# Designing a Minibinder Against a Cupin Domain, One Variant at a Time

The target is a cupin type-2 domain-containing protein from Salinicoccus, and the binder is a 76-residue minibinder.

Target sequence: MIYKTNKTINIENLHGGRGIIAIEKCDVPDHATFKSVVKVTVPAGASIGYHTHHDDYEGYYIMEGEGIFQDDDGSHKVTAGDFCLIERGGSHGVENTGADDMVIFATVMK

Starting binder: QSPRSRAEADRRALLQFLFDGLVDSTPRSTVEGVNEEIREEPGEREAIVRAARSIAADESLIEEVRELARRVIAAN

Folding the sequences together gives this model.
């Protein structure tokens, strides 16, 4: 089964962060496991705000760029190839500290 | 806080919740999150529905968020 990406939407201050974040979300119907499958573009200096996942998991695979990932353990430098995981009850956010776009594959799972 | 200032704050809070849900969740789960808030705080129902009507009527917003607001109205 193949799901197509919806048109790109631009969201300002995602989770209370900075700047405008571009979102390319896959059109996955209601699923037992997947809540969201997205490609996220974070421009230089922008951020996804620090927030809590009460009943789900979220993984960020960093496809391009570099930045700071924050979780319950503190701040972590991240770059392309890193996978950043938050489990139920955990909190996270990410900031693009590089000069180029930070491109993230993100998935939220039940 | 004045009624208009309260209404603006309620709208902003709901709008933020709906935008966050467009990224992190499904339409069904996003609307259910609003319904859970109303169940926990029944006195907030009128304020939340009023905010949803304001969002649904706002032609400057993307259709995806306006549709979520319409679903909140229909459920409550």
């Amino acid at each position: 089964m193949i799901y197509k990406t919806n048109k790109t939407i631009n969201i300002e201050n995602l989770h209370g962060g900075r700047g405008i974040i571009a979102i390319e979300k896959c059109d996955v119907p209601d699923h037992a496991t997947f809540k969201s499958v997205v490609k996220v573009t974070v421009p230089a200096g922008a951020s996804i705000g620090y927030h809590t996942h009460h009943d789900d998991y979220e993984g960020y695979y960093i496809m391009e760029g570099e930045g700071i990932f924050q979780d319950d353990d503190g701040s972590h430098k991240v770059t392309a190839g890193d996978f950043c995981l938050i489990e139920r009850g955990g909190s996270h956010g990410v900031e693009n500290t590089g000069a180029d776009d930070m491109v993230i594959f993100a998935t939220v799972m039940k | 806080q004045s009624p208009r200032s309260r209404a603006e704050a309620d709208r902003r809070a709901l709008l933020q919740f709906l935008f966050d849900g467009l990224v992190d969740s499904t339409p069904r789960s996003t609307v259910e999150g609003v319904n859970e808030e109303i169940r926990e705080e029944p006195g907030e129902r009128e304020a939340i529905v009023r905010a949803a009507r304001s969002i649904a009527a706002d032609e400057s917003l993307i259709e995806e968020v306006r549709e979520l607001a319409r679903r909140v109205i229909a459920a409550n």

Everything here is computed, not measured: binding is judged from modelled structures of the complex and how convincing their interfaces look.

## 1. R28Y

R28 sits at the start of the binder's second helix, where it packs against the target's D30 and forms a salt bridge with it. The mutation R28Y replaces that positive charge with an uncharged aromatic ring.

Computationally, the binder carrying R28Y is predicted to bind comparably to the running best, which stays as it was. Y28 makes only slight contact with D30. Tyrosine cannot form the salt bridge, yet the prediction hardly changes, which suggests that this charge pair adds little on its own.

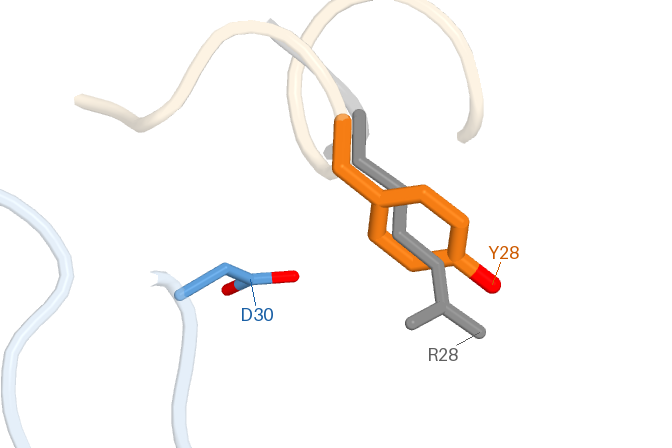
Close-up of R28Y beside the target's D30, with the old side chain in gray, the new one in orange and the target in blue. In every panel, a dashed line is a polar contact in that particular model; the text counts only contacts that most of the models share.

## 2. T26E + E64S

T26 lies in the loop after the binder's first helix, hydrogen-bonding to the target's D30 and packing against its K35. E64, in the fourth helix, only grazes the target's K7 and I9. T26E brings in a negative charge; E64S removes one.

For T26E + E64S, the predicted consequence is that binding worsens by a wide margin, so neither mutation is kept. The model no longer settles on a reliable placement of the binder, so there are no new contacts to read. One plausible factor is repulsion between E26 and the target's D30, both acidic, but the pair was tested together and the blame cannot be assigned.

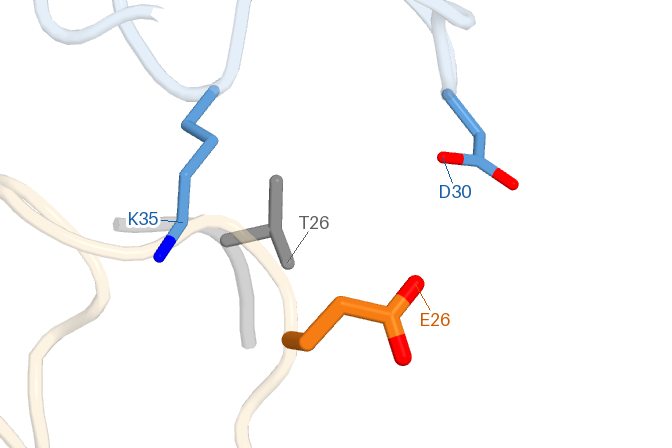
Close-up of T26E near the target's D30 and K35.

## 3. V23F + T26D

V23, near the end of the first helix, packs against the target's L14 and I23, while its backbone hydrogen-bonds to S36. T26 still has its hydrogen bond to the target's D30 and its packing on K35. V23F puts a bulky ring among the target's hydrophobic residues, and T26D places a short acid in the loop.

The V23F + T26D variant is predicted to lose a great deal of affinity for the target, and the running best is unchanged. Again the modelled pose is too uncertain to interpret. Phenylalanine may be too large for valine's place, and D26 would set an acid near the target's D30. Either could contribute.

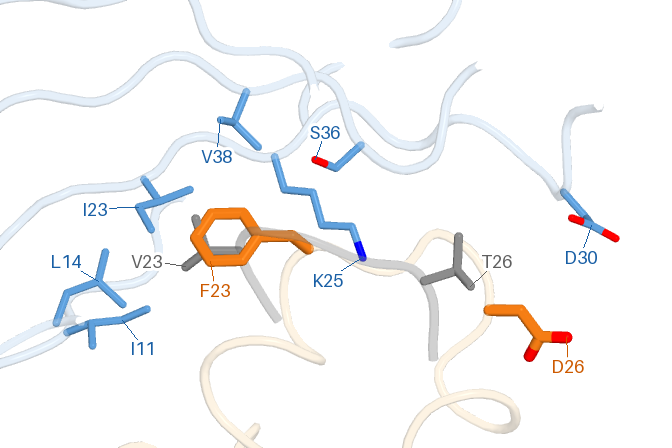
Close-up of V23F and T26D, with target residues including L14, I23, D30 and S36.

## 4. E64A

This variant returns to E64, which brushes the target's K7 and I9 from the fourth helix. E64A trims the side chain to a single methyl group and removes its charge.

Predicted binding affinity following E64A turns out essentially unchanged, and the mutation is not carried forward. A64 has no steady contact with the target. Since the original touch was so light, there was probably little to lose.

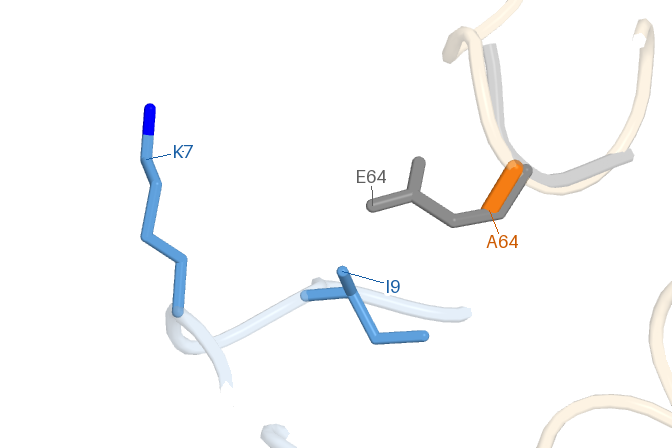
Close-up of E64A near the target's K7 and I9.

## 5. Q16L + D24E

Both positions are in the first helix. The side chain of Q16 hydrogen-bonds to the backbone of the target's N13. D24 hydrogen-bonds to the target's H15, although it also lies close to E58, which carries the same negative charge. Q16L swaps a polar side chain for a greasy one; D24E keeps the acid but lengthens it.

In the presence of Q16L + D24E, binding to the target appears strongly diminished in the prediction, and the running best stands. No dependable pose remains. Leucine cannot replace glutamine's hydrogen bond, and the longer acid may fit poorly, but the two effects cannot be separated.

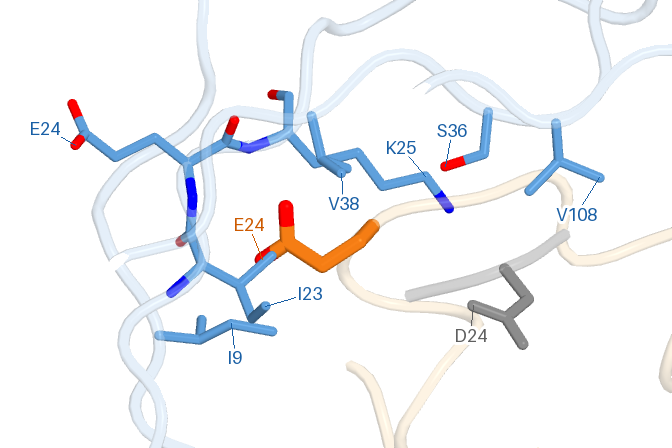
Close-up of D24E, laid onto the earlier design's pose, with target residues including I23, K25, S36 and V108.

## 6. L22Q + S25V

L22, in the first helix, packs against the target's I9, and its backbone hydrogen-bonds to K25. S25, in the loop just beyond, also reaches the target's K25 through a backbone hydrogen bond. L22Q makes a hydrophobic contact polar, while S25V makes a small polar residue bulkier and hydrophobic.

Computationally, the binder carrying L22Q + S25V is expected to bind far less favorably than the running best, and both mutations are dropped. The binder's position is again unresolved. A likely contributor is the loss of leucine's greasy surface against I9, though S25V may matter too.

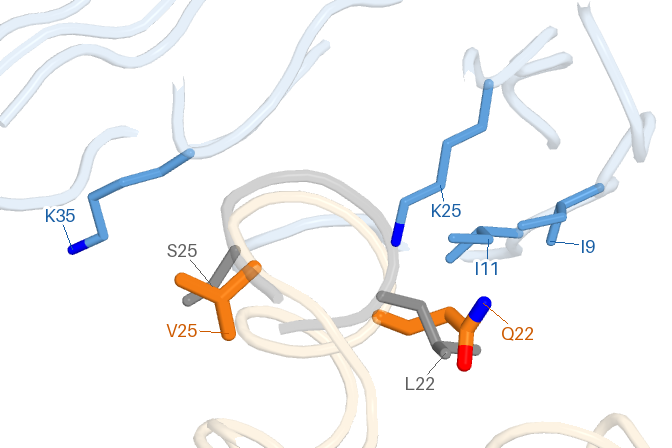
Close-up of L22Q and S25V near the target's I9, I11, K25 and K35.

## 7. S29E

S29 is in the second helix, next to R28, and has no steady contact with the target. S29E gives it a longer, negatively charged side chain.

It is S29E whose consequences for binding are reported here: in the prediction, binding plainly improves. The mutation is carried forward into a new running best. E29 forms salt bridges with the target's K35 and K110. The binder's R28 now lies close to K110, a like-charge pairing that might be expected to cost something, but the new attractions probably outweigh it.

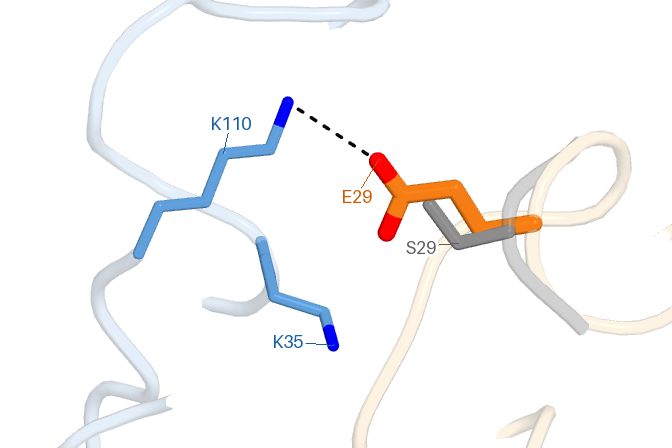
Close-up of S29E with the target's K35 and K110.

## 8. E41N

E41 sits in a binder loop without steady contact with the target. E41N removes its negative charge and keeps a polar side chain of modest size.

The E41N variant is predicted to keep the affinity of the running best, which remains in place. N41 makes no steady contact either. With neither residue at the interface, a neutral result is unsurprising.

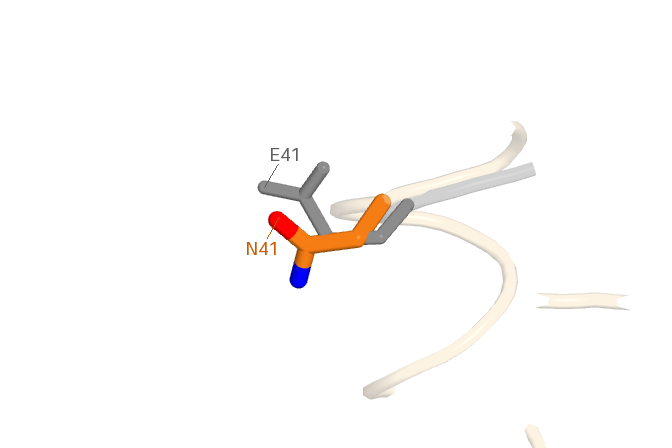
Close-up of E41N, with no target residue close enough to be drawn.

## 9. T30V

T30 follows E29 in the second helix but does not steadily touch the target. T30V exchanges a hydroxyl group for a methyl group, making the residue more hydrophobic at nearly the same size.

Predicted binding affinity following T30V turns out about the same, and the mutation is not adopted. V30 gains no steady contact. Being next to a useful position in the sequence does not put a side chain within reach of the target.

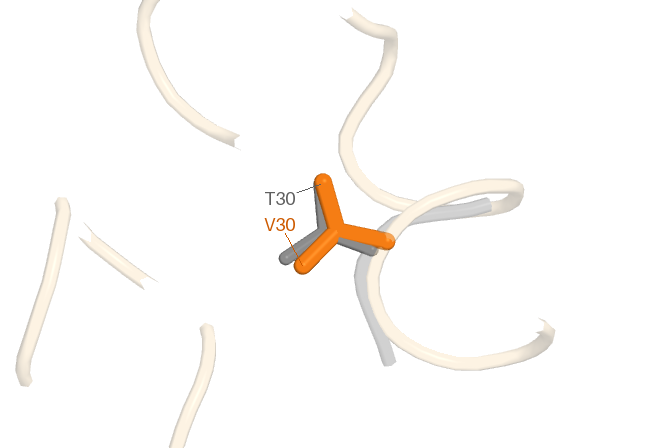
Close-up of T30V, with no target residue close enough to be drawn.

## 10. S5A + F19K

S5, early in the first helix, has no steady contact with the target. F19, further along the same helix, packs against the target's I11. S5A makes a small side chain smaller and nonpolar; F19K replaces an aromatic ring with a long, positively charged chain.

In the presence of S5A + F19K, binding to the target appears greatly enhanced in the prediction, and both mutations join the running best. K19 still packs on I11 and adds a hydrogen bond to the backbone of the target's E12. The binder's T26 also packs on K35 in this model. A5 remains without contact. Lysine's flexible chain can offer both greasy and polar contact, so F19K is the likelier source of the gain, but the pair was not separated.

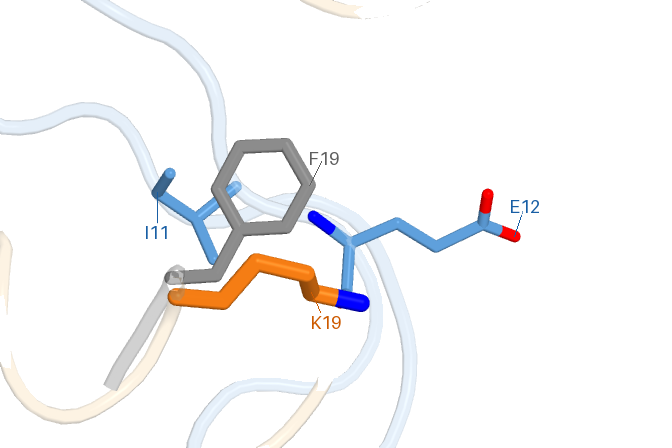
Close-up of F19K with the target's I11 and E12.

## 11. E36R

E36 lies in the second helix, with no steady contact with the target. E36R reverses its charge from negative to positive.

Computationally, the binder carrying E36R is predicted to bind about as well as the running best, which is retained. R36 finds no steady contact. Elsewhere, E29 no longer packs on the target's K35, but that loss does not visibly affect the prediction.

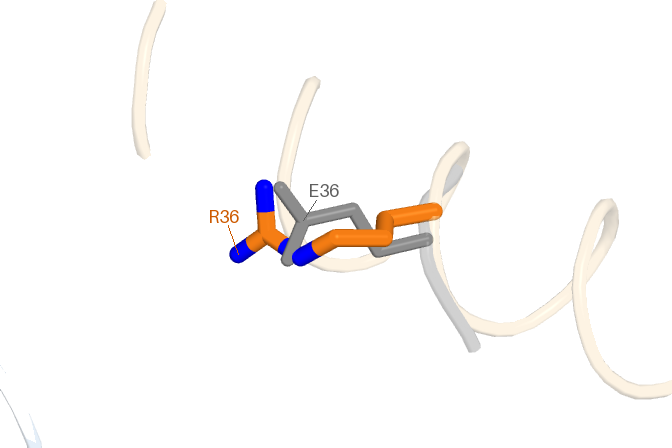
Close-up of E36R, with no target residue close enough to be drawn.

## 12. R12A

R12 is in the first helix but has no steady contact with the target. R12A removes a long, positively charged side chain.

For R12A, the predicted consequence is that binding holds, and the running best is unchanged. A12 is equally without contact, so the interface probably does not depend on a charge here.

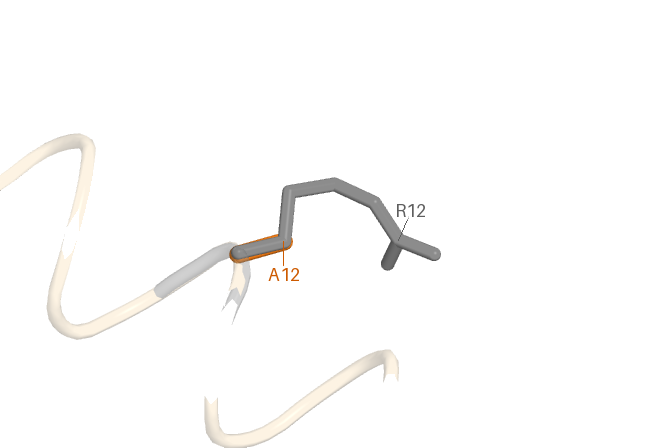
Close-up of R12A, with no target residue close enough to be drawn.

## 13. Q16T + I62L

Q16 hydrogen-bonds through its side chain to the backbone of the target's N13. I62, in a loop before the fourth helix, packs against the target's I9. Q16T keeps a polar group on a shorter side chain, and I62L keeps the size and greasiness but changes the branching.

The Q16T + I62L variant is predicted to lose affinity for the target, and neither mutation is kept. T16 has no steady contact, while L62 lightly touches I9, N10 and I11 instead of packing firmly on I9. Threonine is probably too short to replace glutamine's hydrogen bond; the weaker packing at 62 may also count.

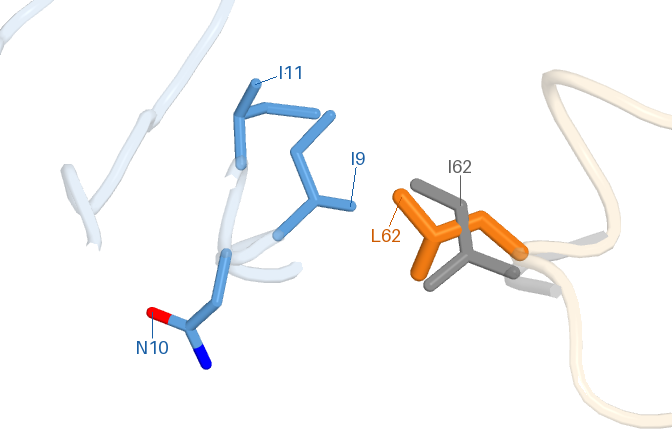
Close-up of I62L near the target's I9, N10 and I11.

## 14. D24S + S25A

D24 hydrogen-bonds to the target's H15 and sits near the like-charged E58. Next to it, S25 hydrogen-bonds to the target's K25 through its backbone. D24S removes the acid but keeps a polar group; S25A removes a hydroxyl.

Predicted binding affinity following D24S + S25A turns out lower, and the running best stays. Yet S24 still hydrogen-bonds to H15, A25 keeps its backbone bond to K25, and T26 gains a hydrogen bond to D30. These contacts do not explain the decline.

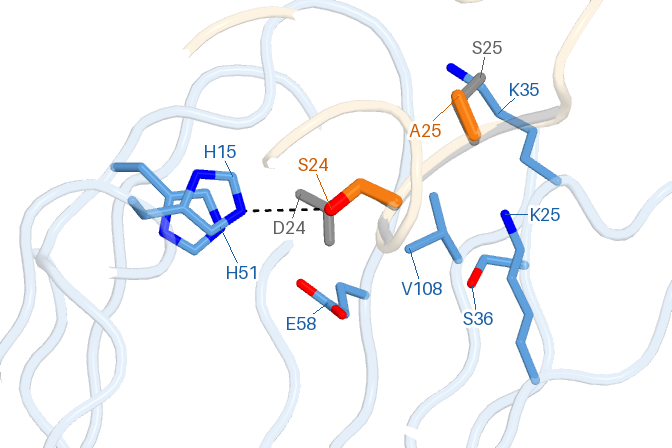
Close-up of D24S and S25A, with target residues including H15, K25 and E58.

## 15. F17K

F17 is in the first helix, but its ring has no steady contact with the target. F17K replaces it with a charged, flexible chain.

In the presence of F17K, binding to the target appears unaffected in the prediction, and the running best is kept. K17 makes no steady contact. The residue appears to lie outside the interface, where even a large change in polarity has little effect on the modelled binding.

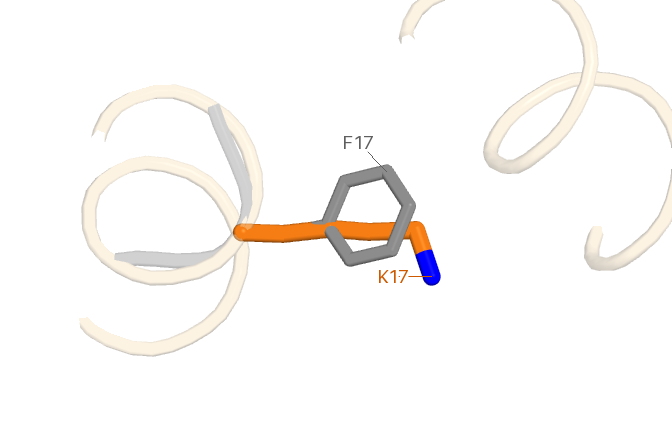
Close-up of F17K, with no target residue close enough to be drawn.

## 16. V23L + S25A

V23 packs on the target's L14 and I23 and hydrogen-bonds to S36 through its backbone. S25 makes its backbone bond to K25. V23L adds bulk while staying hydrophobic, and S25A again removes the hydroxyl.

Computationally, the binder carrying V23L + S25A is predicted to bind unfavorably compared with the running best, so neither mutation is adopted. Both backbone bonds survive, but L23 packs on L14 and I48 rather than I23. L22 shifts from I9 to I11, I62 loses its packing on I9, and E29 loses its salt bridge with K35, while T26 gains a hydrogen bond to D30. The larger leucine may disturb the surrounding fit, though S25A could contribute.

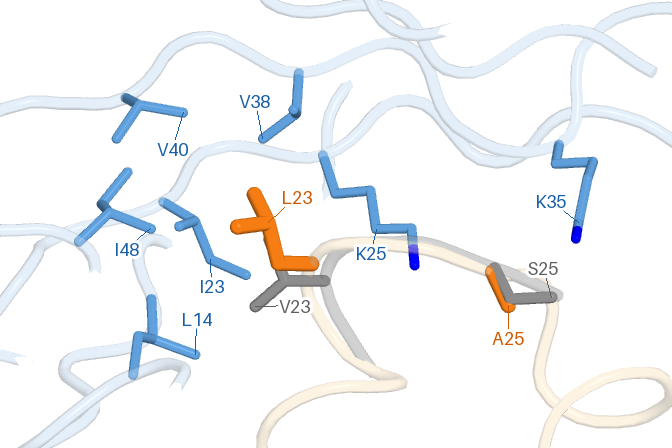
Close-up of V23L and S25A, with target residues including L14, I23, K25 and I48.

## The best design

The overall best carries S5A + F19K + S29E. It is predicted to bind far better than the starting design, with a confidently modelled interface.

Final binder: QSPRARAEADRRALLQFLKDGLVDSTPRETVEGVNEEIREEPGEREAIVRAARSIAADESLIEEVRELARRVIAAN

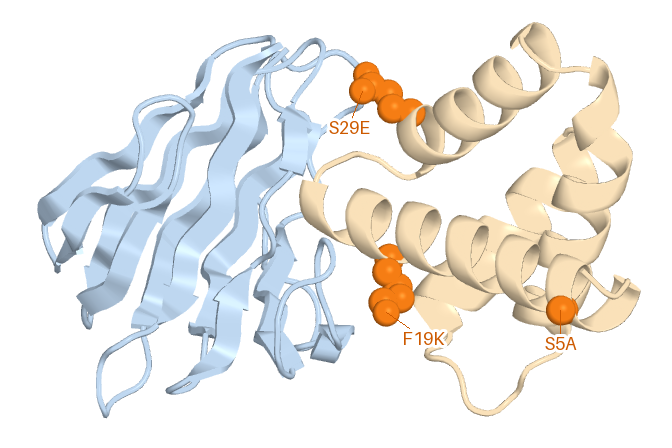
The whole final complex, with the target pale blue, the binder pale orange and the side chains that differ from the start shown as orange spheres.

## What this target wants from a binder

The predictions favor a first helix that combines greasy and polar contacts. Position 22 seems to want a hydrophobic residue against the target's I9, and position 23 a compact one: valine outranks the variants with phenylalanine or leucine, though each came with a partner. Position 19 favors a long lysine that packs on I11 and reaches the backbone of E12. Position 16 favors glutamine, whose hydrogen bond to N13 is missing with threonine.

At position 24, aspartate is the safest choice, although its replacements were never tested alone. The same doubt applies to serine at 25, whose backbone contact persists even in weaker variants. I62 is best left in place, packing on I9.

The clearest single lesson is at position 29, where an acid can pair with the target's K35 and K110. Acids at 26, near the target's D30, are better avoided, though both were tried alongside other mutations. The salt bridge from R28 to D30 looks dispensable, as does the light touch of E64. Changes at 12, 17, 30, 36 and 41, away from steady contact, are predicted to matter little.